The target is 2-iminobutanoate/2-iminopropanoate deaminase.

Target sequence: MSSLIKKVISTVKAPGAIGPYSQAVLVDRTIYISGQIGMDPSSGQLVPGGVVEEAKQALTNMGEILKAAGCDFTNVVKTTVLLADINDFGTVNEIYKQYFRSDFPARAAYQVAALPKVSTLEND

Starting minibinder: GPGDYRTVIMEVQGFRRVEAVIEAARRFGARRVEVELLNKAPAERRRRYRVEVQLPDDPDADENIQTLLFAGSPVTFSAEAVLPR

Structure prediction before any mutation:
Amino acid sequence: MSSLIKKVISTVKAPGAIGPYSQAVLVDRTIYISGQIGMDPSSGQLVPGGVVEEAKQALTNMGEILKAAGCDFTNVVKTTVLLADINDFGTVNEIYKQYFRSDFPARAAYQVAALPKVSTLEND
Amino acid sequence: GPGDYRTVIMEVQGFRRVEAVIEAARRFGARRVEVELLNKAPAERRRRYRVEVQLPDDPDADENIQTLLFAGSPVTFSAEAVLPR
Repeated sequence: MSSLIKKVISTVKAPGAIGPYSQAVLVDRTIYISGQIGMDPSSGQLVPGGVVEEAKQALTNMGEILKAAGCDFTNVVKTTVLLADINDFGTVNEIYKQYFRSDFPARAAYQVAALPKVSTLEND
Repeated sequence: GPGDYRTVIMEVQGFRRVEAVIEAARRFGARRVEVELLNKAPAERRRRYRVEVQLPDDPDADENIQTLLFAGSPVTFSAEAVLPR
């Protein structure tokens, strides 16, 4: 079979990659978008306002990446939602529904162990 | 570039004390670490900290920055989409 063509997608309107990853990659007609957090792309800081404002900013960042790829939220077929606290899931769902209006993508949602490696080992 | 440092400002959570945040940042190669506790009454919520650090401009520091940013974020979204024809 022929070689796989991989195109890097990026935009300055979403937080730039700060590690060994791309904002998104396109293979065939599928775009794979890296994890988006509530970071303001111009300041490089998490936005104030807690999980509500951070969720809005993260989805805004995703929207800019989708636009750079030539699509929008209606083209999303799968999402993954990672939560530091599962008790925020209801609040995050209400924000999520502002961006995904109908024909919802397939979704996985998880609470993750959000402690850095050092704090877990130190039991602080 | 290589050999340089950059300033990174982030919010993190899940640490029990300011000293633990400082120690974690130093283990990731940070210097000039400034930490501020943001929610002084954290009884119902995890403690949140504003962290300002100077980190080396190299791939190992970049991976450690990602770990801190991910751990400090209350929510992360990733997605796959199919382009229109």

All structures and effects described here are a model's predictions, plausible but unverified by measurement.

## Positions 73 and 74

In a binder loop, S73 rests against target I37, while P74 touches target V51 and E54 and shares a backbone hydrogen bond with A84. What does S73→M + P74→A do to binding?

It greatly enhances predicted binding, and this candidate becomes the running best. M73 reaches target L46 as well as I37, and A74 trades packing against E54 for a backbone hydrogen bond to it. A longer nonpolar side chain and a backbone NH, which proline lacks, may both help.

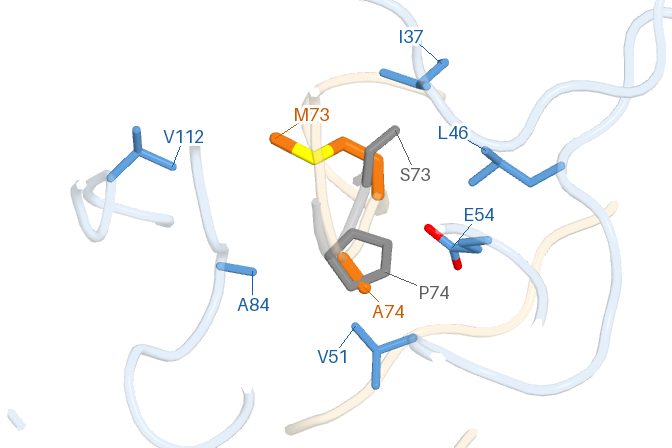
S73→M + P74→A near target I37, L46, V51 and E54, with old side chains gray, new ones orange and target residues blue. Here and below, any dashes link polar atoms that lie close in one sampled model; the text follows the consensus of the predictions, so the two can differ.

## Positions 62 and 74

Binder D62, on the second helix, touches target I18, and binder A74 sits against target V51. What happens with D62→Y + A74→N?

Predicted binding stays put, as does the running best. Y62 adds target G19 and N74 gains a side-chain hydrogen bond to target E54, but binder M73 loses its packing. Gains and losses may cancel.

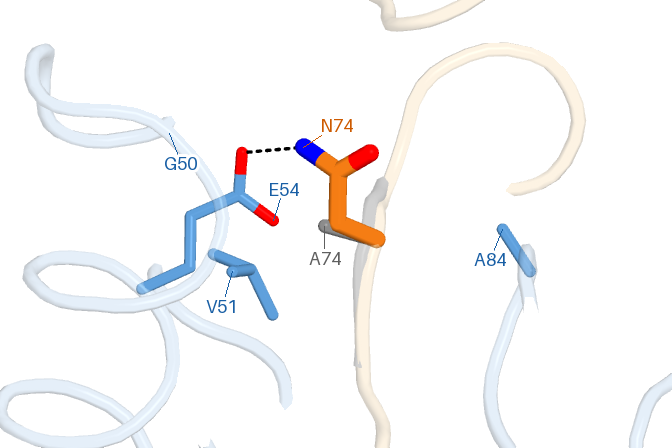
A74→N beside target G50, V51, E54 and A84.

## Position 27

R27, on the binder's first helix, has no lasting contact with the target. Does R27→E compromise binding?

No, it is predicted to match the running best, which stands. E27 makes no lasting contact either, probably explaining why the charge reversal is tolerated.

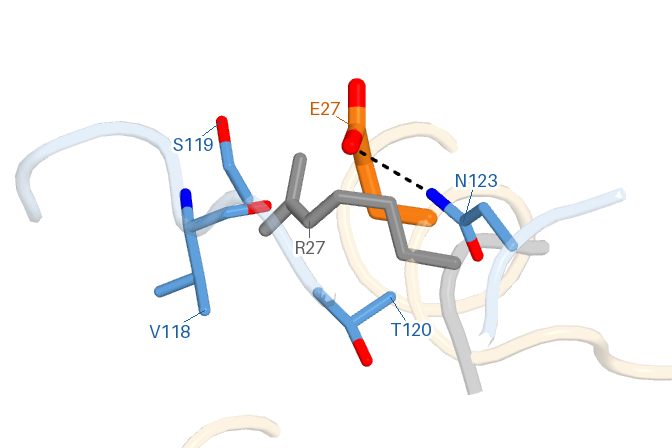
R27→E with target V118, S119, T120 and N123.

## Positions 55 and 73

Binder L55, on the third strand, is outside the interface, while M73 lies against target I37 and L46. How would you rate L55→V + M73→S?

Harmful, the model predicts, so the pair is dropped. V55 stays off the target and S73 touches the same partners, so the contacts leave the loss unexplained. Serine may cover that nonpolar patch less well, or valine may disturb the binder's own packing.

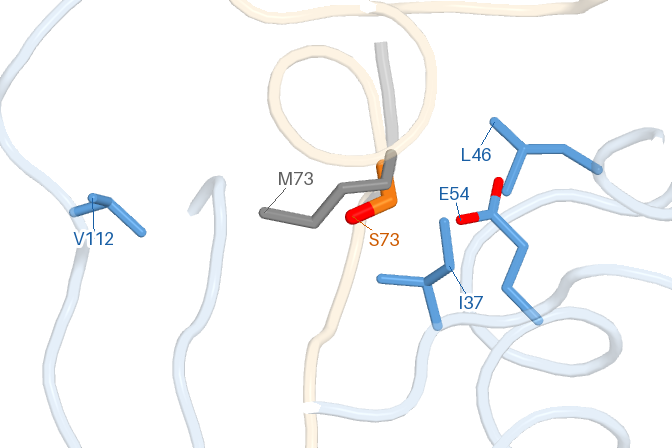
M73→S with target I37, L46, E54 and V112.

## Positions 17 and 74

R17, on the binder's first helix, touches target A84, and binder A74 meets target V51. What follows for target engagement from R17→W + A74→Y?

Weaker engagement is expected, and neither replacement is kept. W17 adds target L115, and Y74 spreads onto target G50 and E54. An aromatic ring may crowd the loop, though either replacement could be responsible.

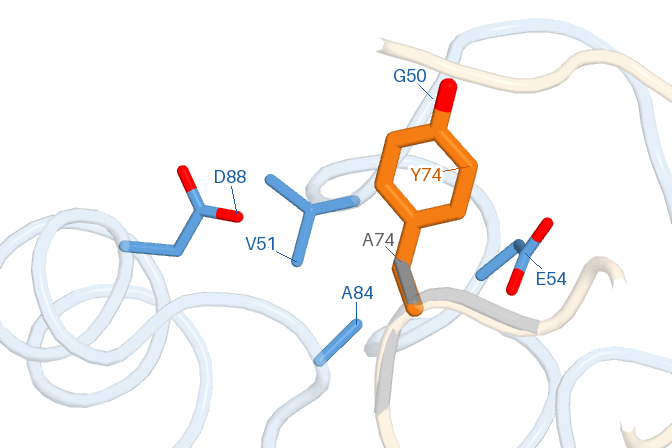
A74→Y among target G50, V51, E54, A84 and D88.

## Position 20

Binder A20, on the first helix, makes no steady contact. Would you estimate that A20→K strengthens, weakens or preserves binding?

Preserves it, by the model's estimate, so alanine stays. K20 only grazes target L115, apparently too lightly to matter.

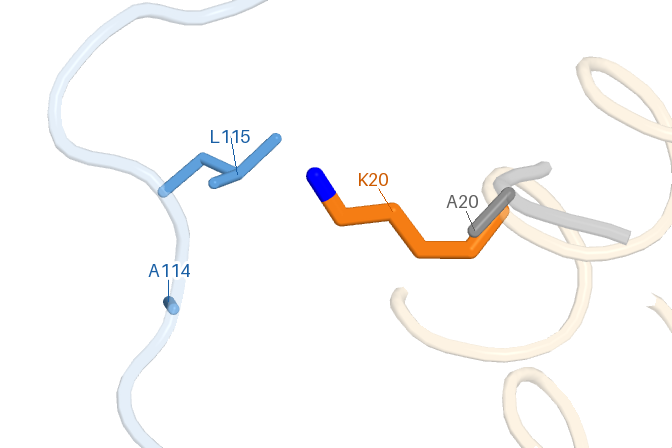
A20→K near target A114 and L115.

## Position 79

On the binder's fourth strand, A79 pairs its backbone with target I33 and sets its methyl group against M62. What does A79→E do?

It severely impairs predicted binding and is discarded. The model cannot place this binder with confidence, so no new contacts can be read. The likely cost is burying a charge in nonpolar surroundings.

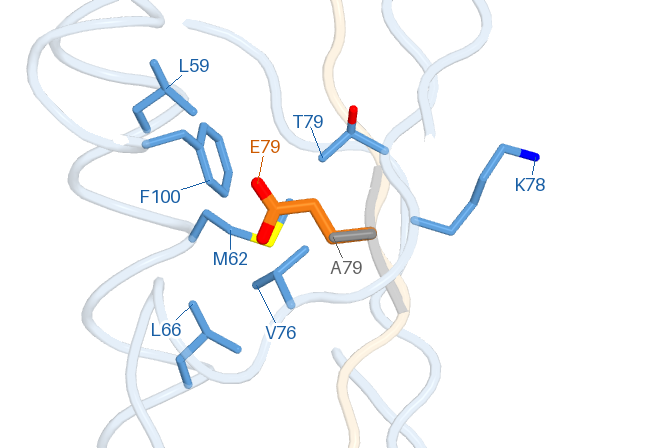
A79→E with target L59, M62, L66, V76 and T79.

## Positions 74 and 82

Binder A74 touches target V51, while binder V82, on the fourth strand, leans on target R29 and V77. What happens to binding with A74→V + V82→A?

It goes down in the prediction, and the running best stands. V74 adds packing against target E54, whereas A82 keeps only its backbone bond to target N75. Lost packing at 82 and branching at 74 are both plausible causes.

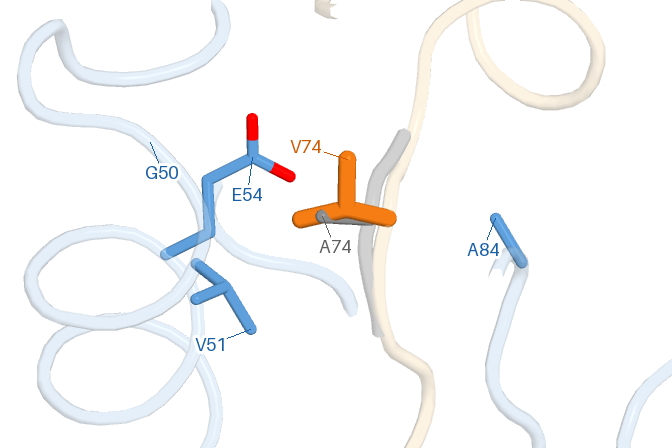
A74→V beside target G50, V51, E54 and A84.

## Position 70

F70, on the binder's second helix, has no consistent target partner. Does F70→W compromise binding?

No, it is a predicted improvement and becomes the running best. W70 reaches target G35 and I37. The larger indole ring probably spans a gap that phenylalanine leaves, extending the patch that binder M73 already covers.

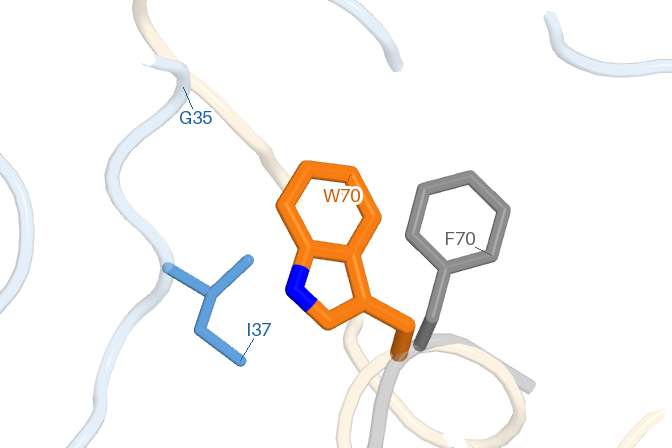
F70→W with target G35 and I37.

## Position 74

Binder A74 touches target V51, and its backbone bonds to E54 and A84. How would you rate A74→L on its own?

Most likely harmful to modelled binding, so it is set aside. L74 keeps both bonds and adds contact with target G50 and E54. More contact need not mean a better fit: nonpolar bulk may sit poorly beside that glutamate.

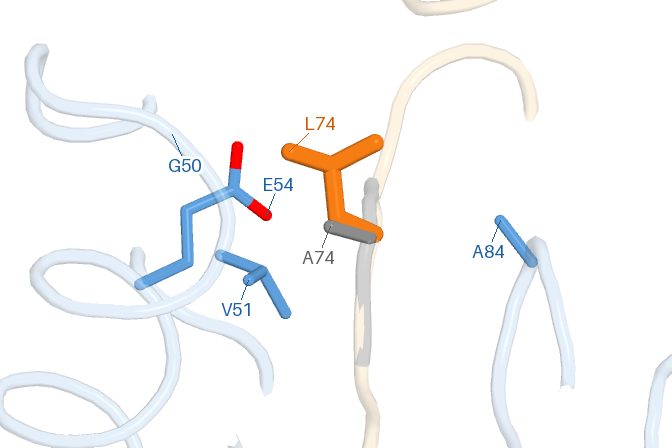
A74→L beside target G50, V51, E54 and A84.

## Positions 80 and 85

Binder E80, on the fourth strand, lies against target Y32 and K78, and the binder's terminal R85 touches the like-charged target R29. What consequence do you predict for E80→Y + R85→W?

Essentially no change in computed engagement, and neither is carried forward. Y80 keeps the same partners, while W85 forms a backbone hydrogen bond to R29. Any relief from repulsion may be small, or offset by losing an acid near K78.

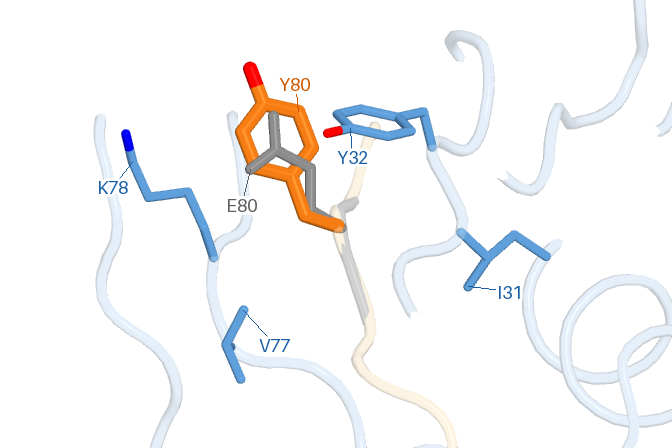
E80→Y with target I31, Y32, V77 and K78.

## Position 40

K40 sits in a binder loop without a regular target contact. What is your best estimate for K40→R?

Binding is predicted to be preserved, and lysine stays. Arginine keeps the charge and also remains off the target, so the interface probably sees little difference.

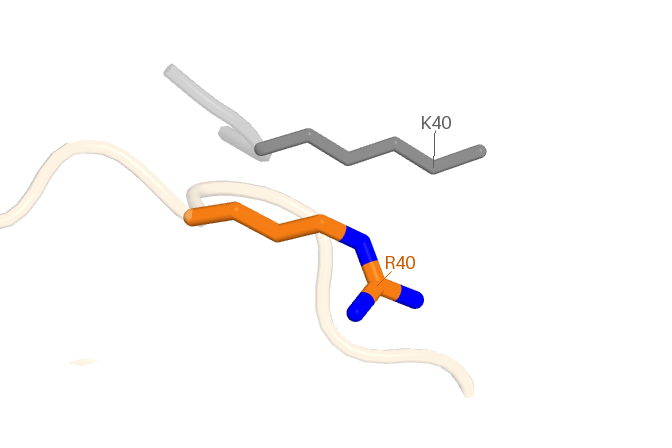
K40→R, with no target residue close enough to draw.

## Position 74 and charge

Binder A74 still rests on target V51, its backbone bonded to A84 and the acidic E54. What does A74→D do to binding?

It enhances predicted binding, giving a new running best. D74 keeps those contacts and adds packing against E54, despite bringing like charges together. The contacts do not explain the gain well. Aspartate often stabilizes turns, so it may favor this loop's shape.

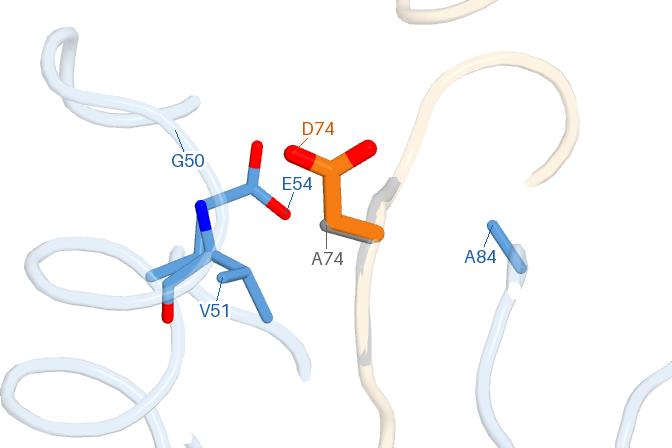
A74→D beside target G50, V51, E54 and A84.

## Positions 48 and 77

Binder R48, on the third strand, brushes target G50 and E54. Binder F77, on the fourth, nestles among target A55, A58, L59, V81, V92 and Y96. What happens with R48→T + F77→H?

Predicted binding falls sharply, and the candidate is dropped. T48 leaves the target, while H77 keeps its backbone bond to target Q36 but loses A55, A58 and V92. A smaller, polar ring in a hydrophobic pocket is the likelier cause, although neither replacement is tested alone.

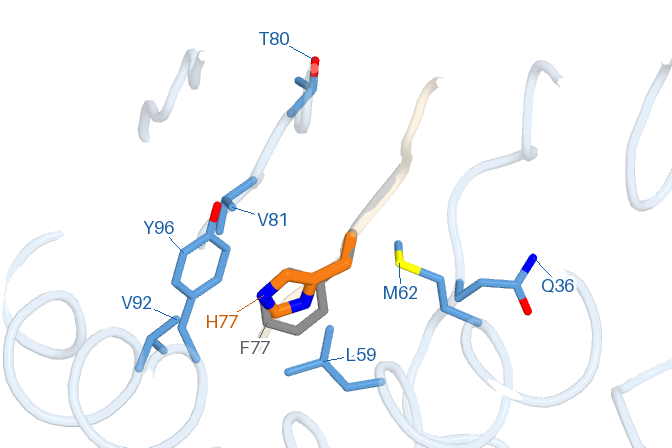
F77→H among target Q36, L59, V81, V92 and Y96.

## Position 74 and a hydroxyl

Binder D74 lies against target V51 and E54, close to the latter's negative charge. Does D74→S compromise binding relative to the running best?

Yes, according to the prediction, so aspartate stays. S74 removes the like-charge pairing and gains a hydrogen bond to E54, but no longer packs against it. Aspartate's fit or conformational preference may outweigh the apparent repulsion.

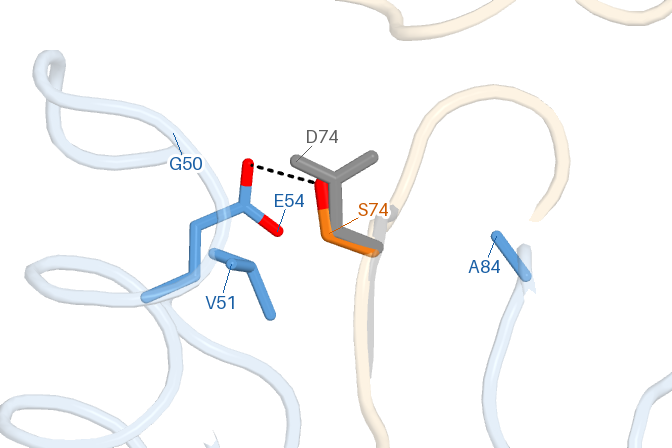
D74→S beside target G50, V51, E54 and A84.

## Position 79 and size

Binder A79 touches target M62 and pairs with the backbone of I33. Would you expect A79→I to strengthen, weaken or preserve binding?

The computed estimate is that it preserves it, so the running best stands. I79 packs among target I33, M62, L66, V76 and T79, while binder Q66 and F77 lose their packing on target Y21 and Y96, respectively. The site seems to accept nonpolar bulk, with losses elsewhere perhaps offsetting the gain.

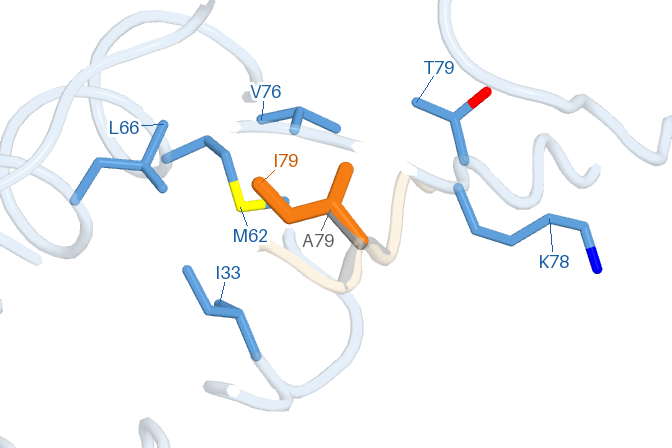
A79→I among target I33, M62, L66, V76 and T79.

## What does this target want?

The best design overall carries F70→W + S73→M + P74→D and is predicted to bind far better than the start.

Final sequence: GPGDYRTVIMEVQGFRRVEAVIEAARRFGARRVEVELLNKAPAERRRRYRVEVQLPDDPDADENIQTLLWAGMDVTFSAEAVLPR

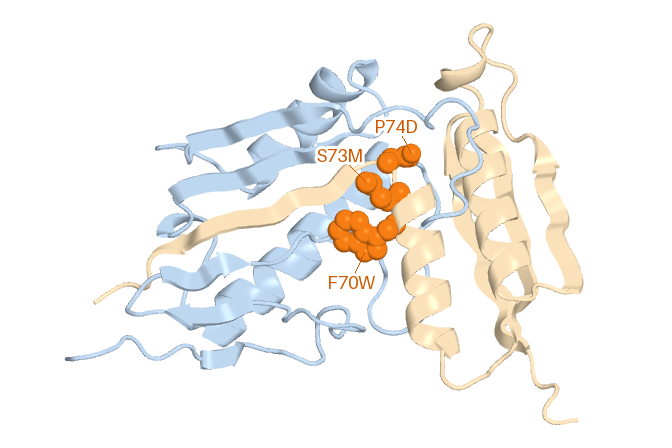
The final complex, with the target pale blue, the binder pale orange and side chains that differ from the start as orange spheres.

The predictions favor a binder strand, residues 75 to 82, that pairs with the target's backbone and sets nonpolar side chains into its hydrophobic surface. They support keeping phenylalanine at 77, alanine or isoleucine at 79, and probably valine at 82. Beside the strand, they favor tryptophan at 70 and probably methionine at 73, together covering target G35, I37 and L46. At binder position 74, aspartate fares best of the residues tried.

They argue against glutamate at 79, and against leucine or serine in place of D74. Paired replacements also cast doubt on histidine at 77, tyrosine or valine at 74, and shorter side chains at 73 and 82. The replacements at peripheral positions 20, 27 and 40 make little predicted difference.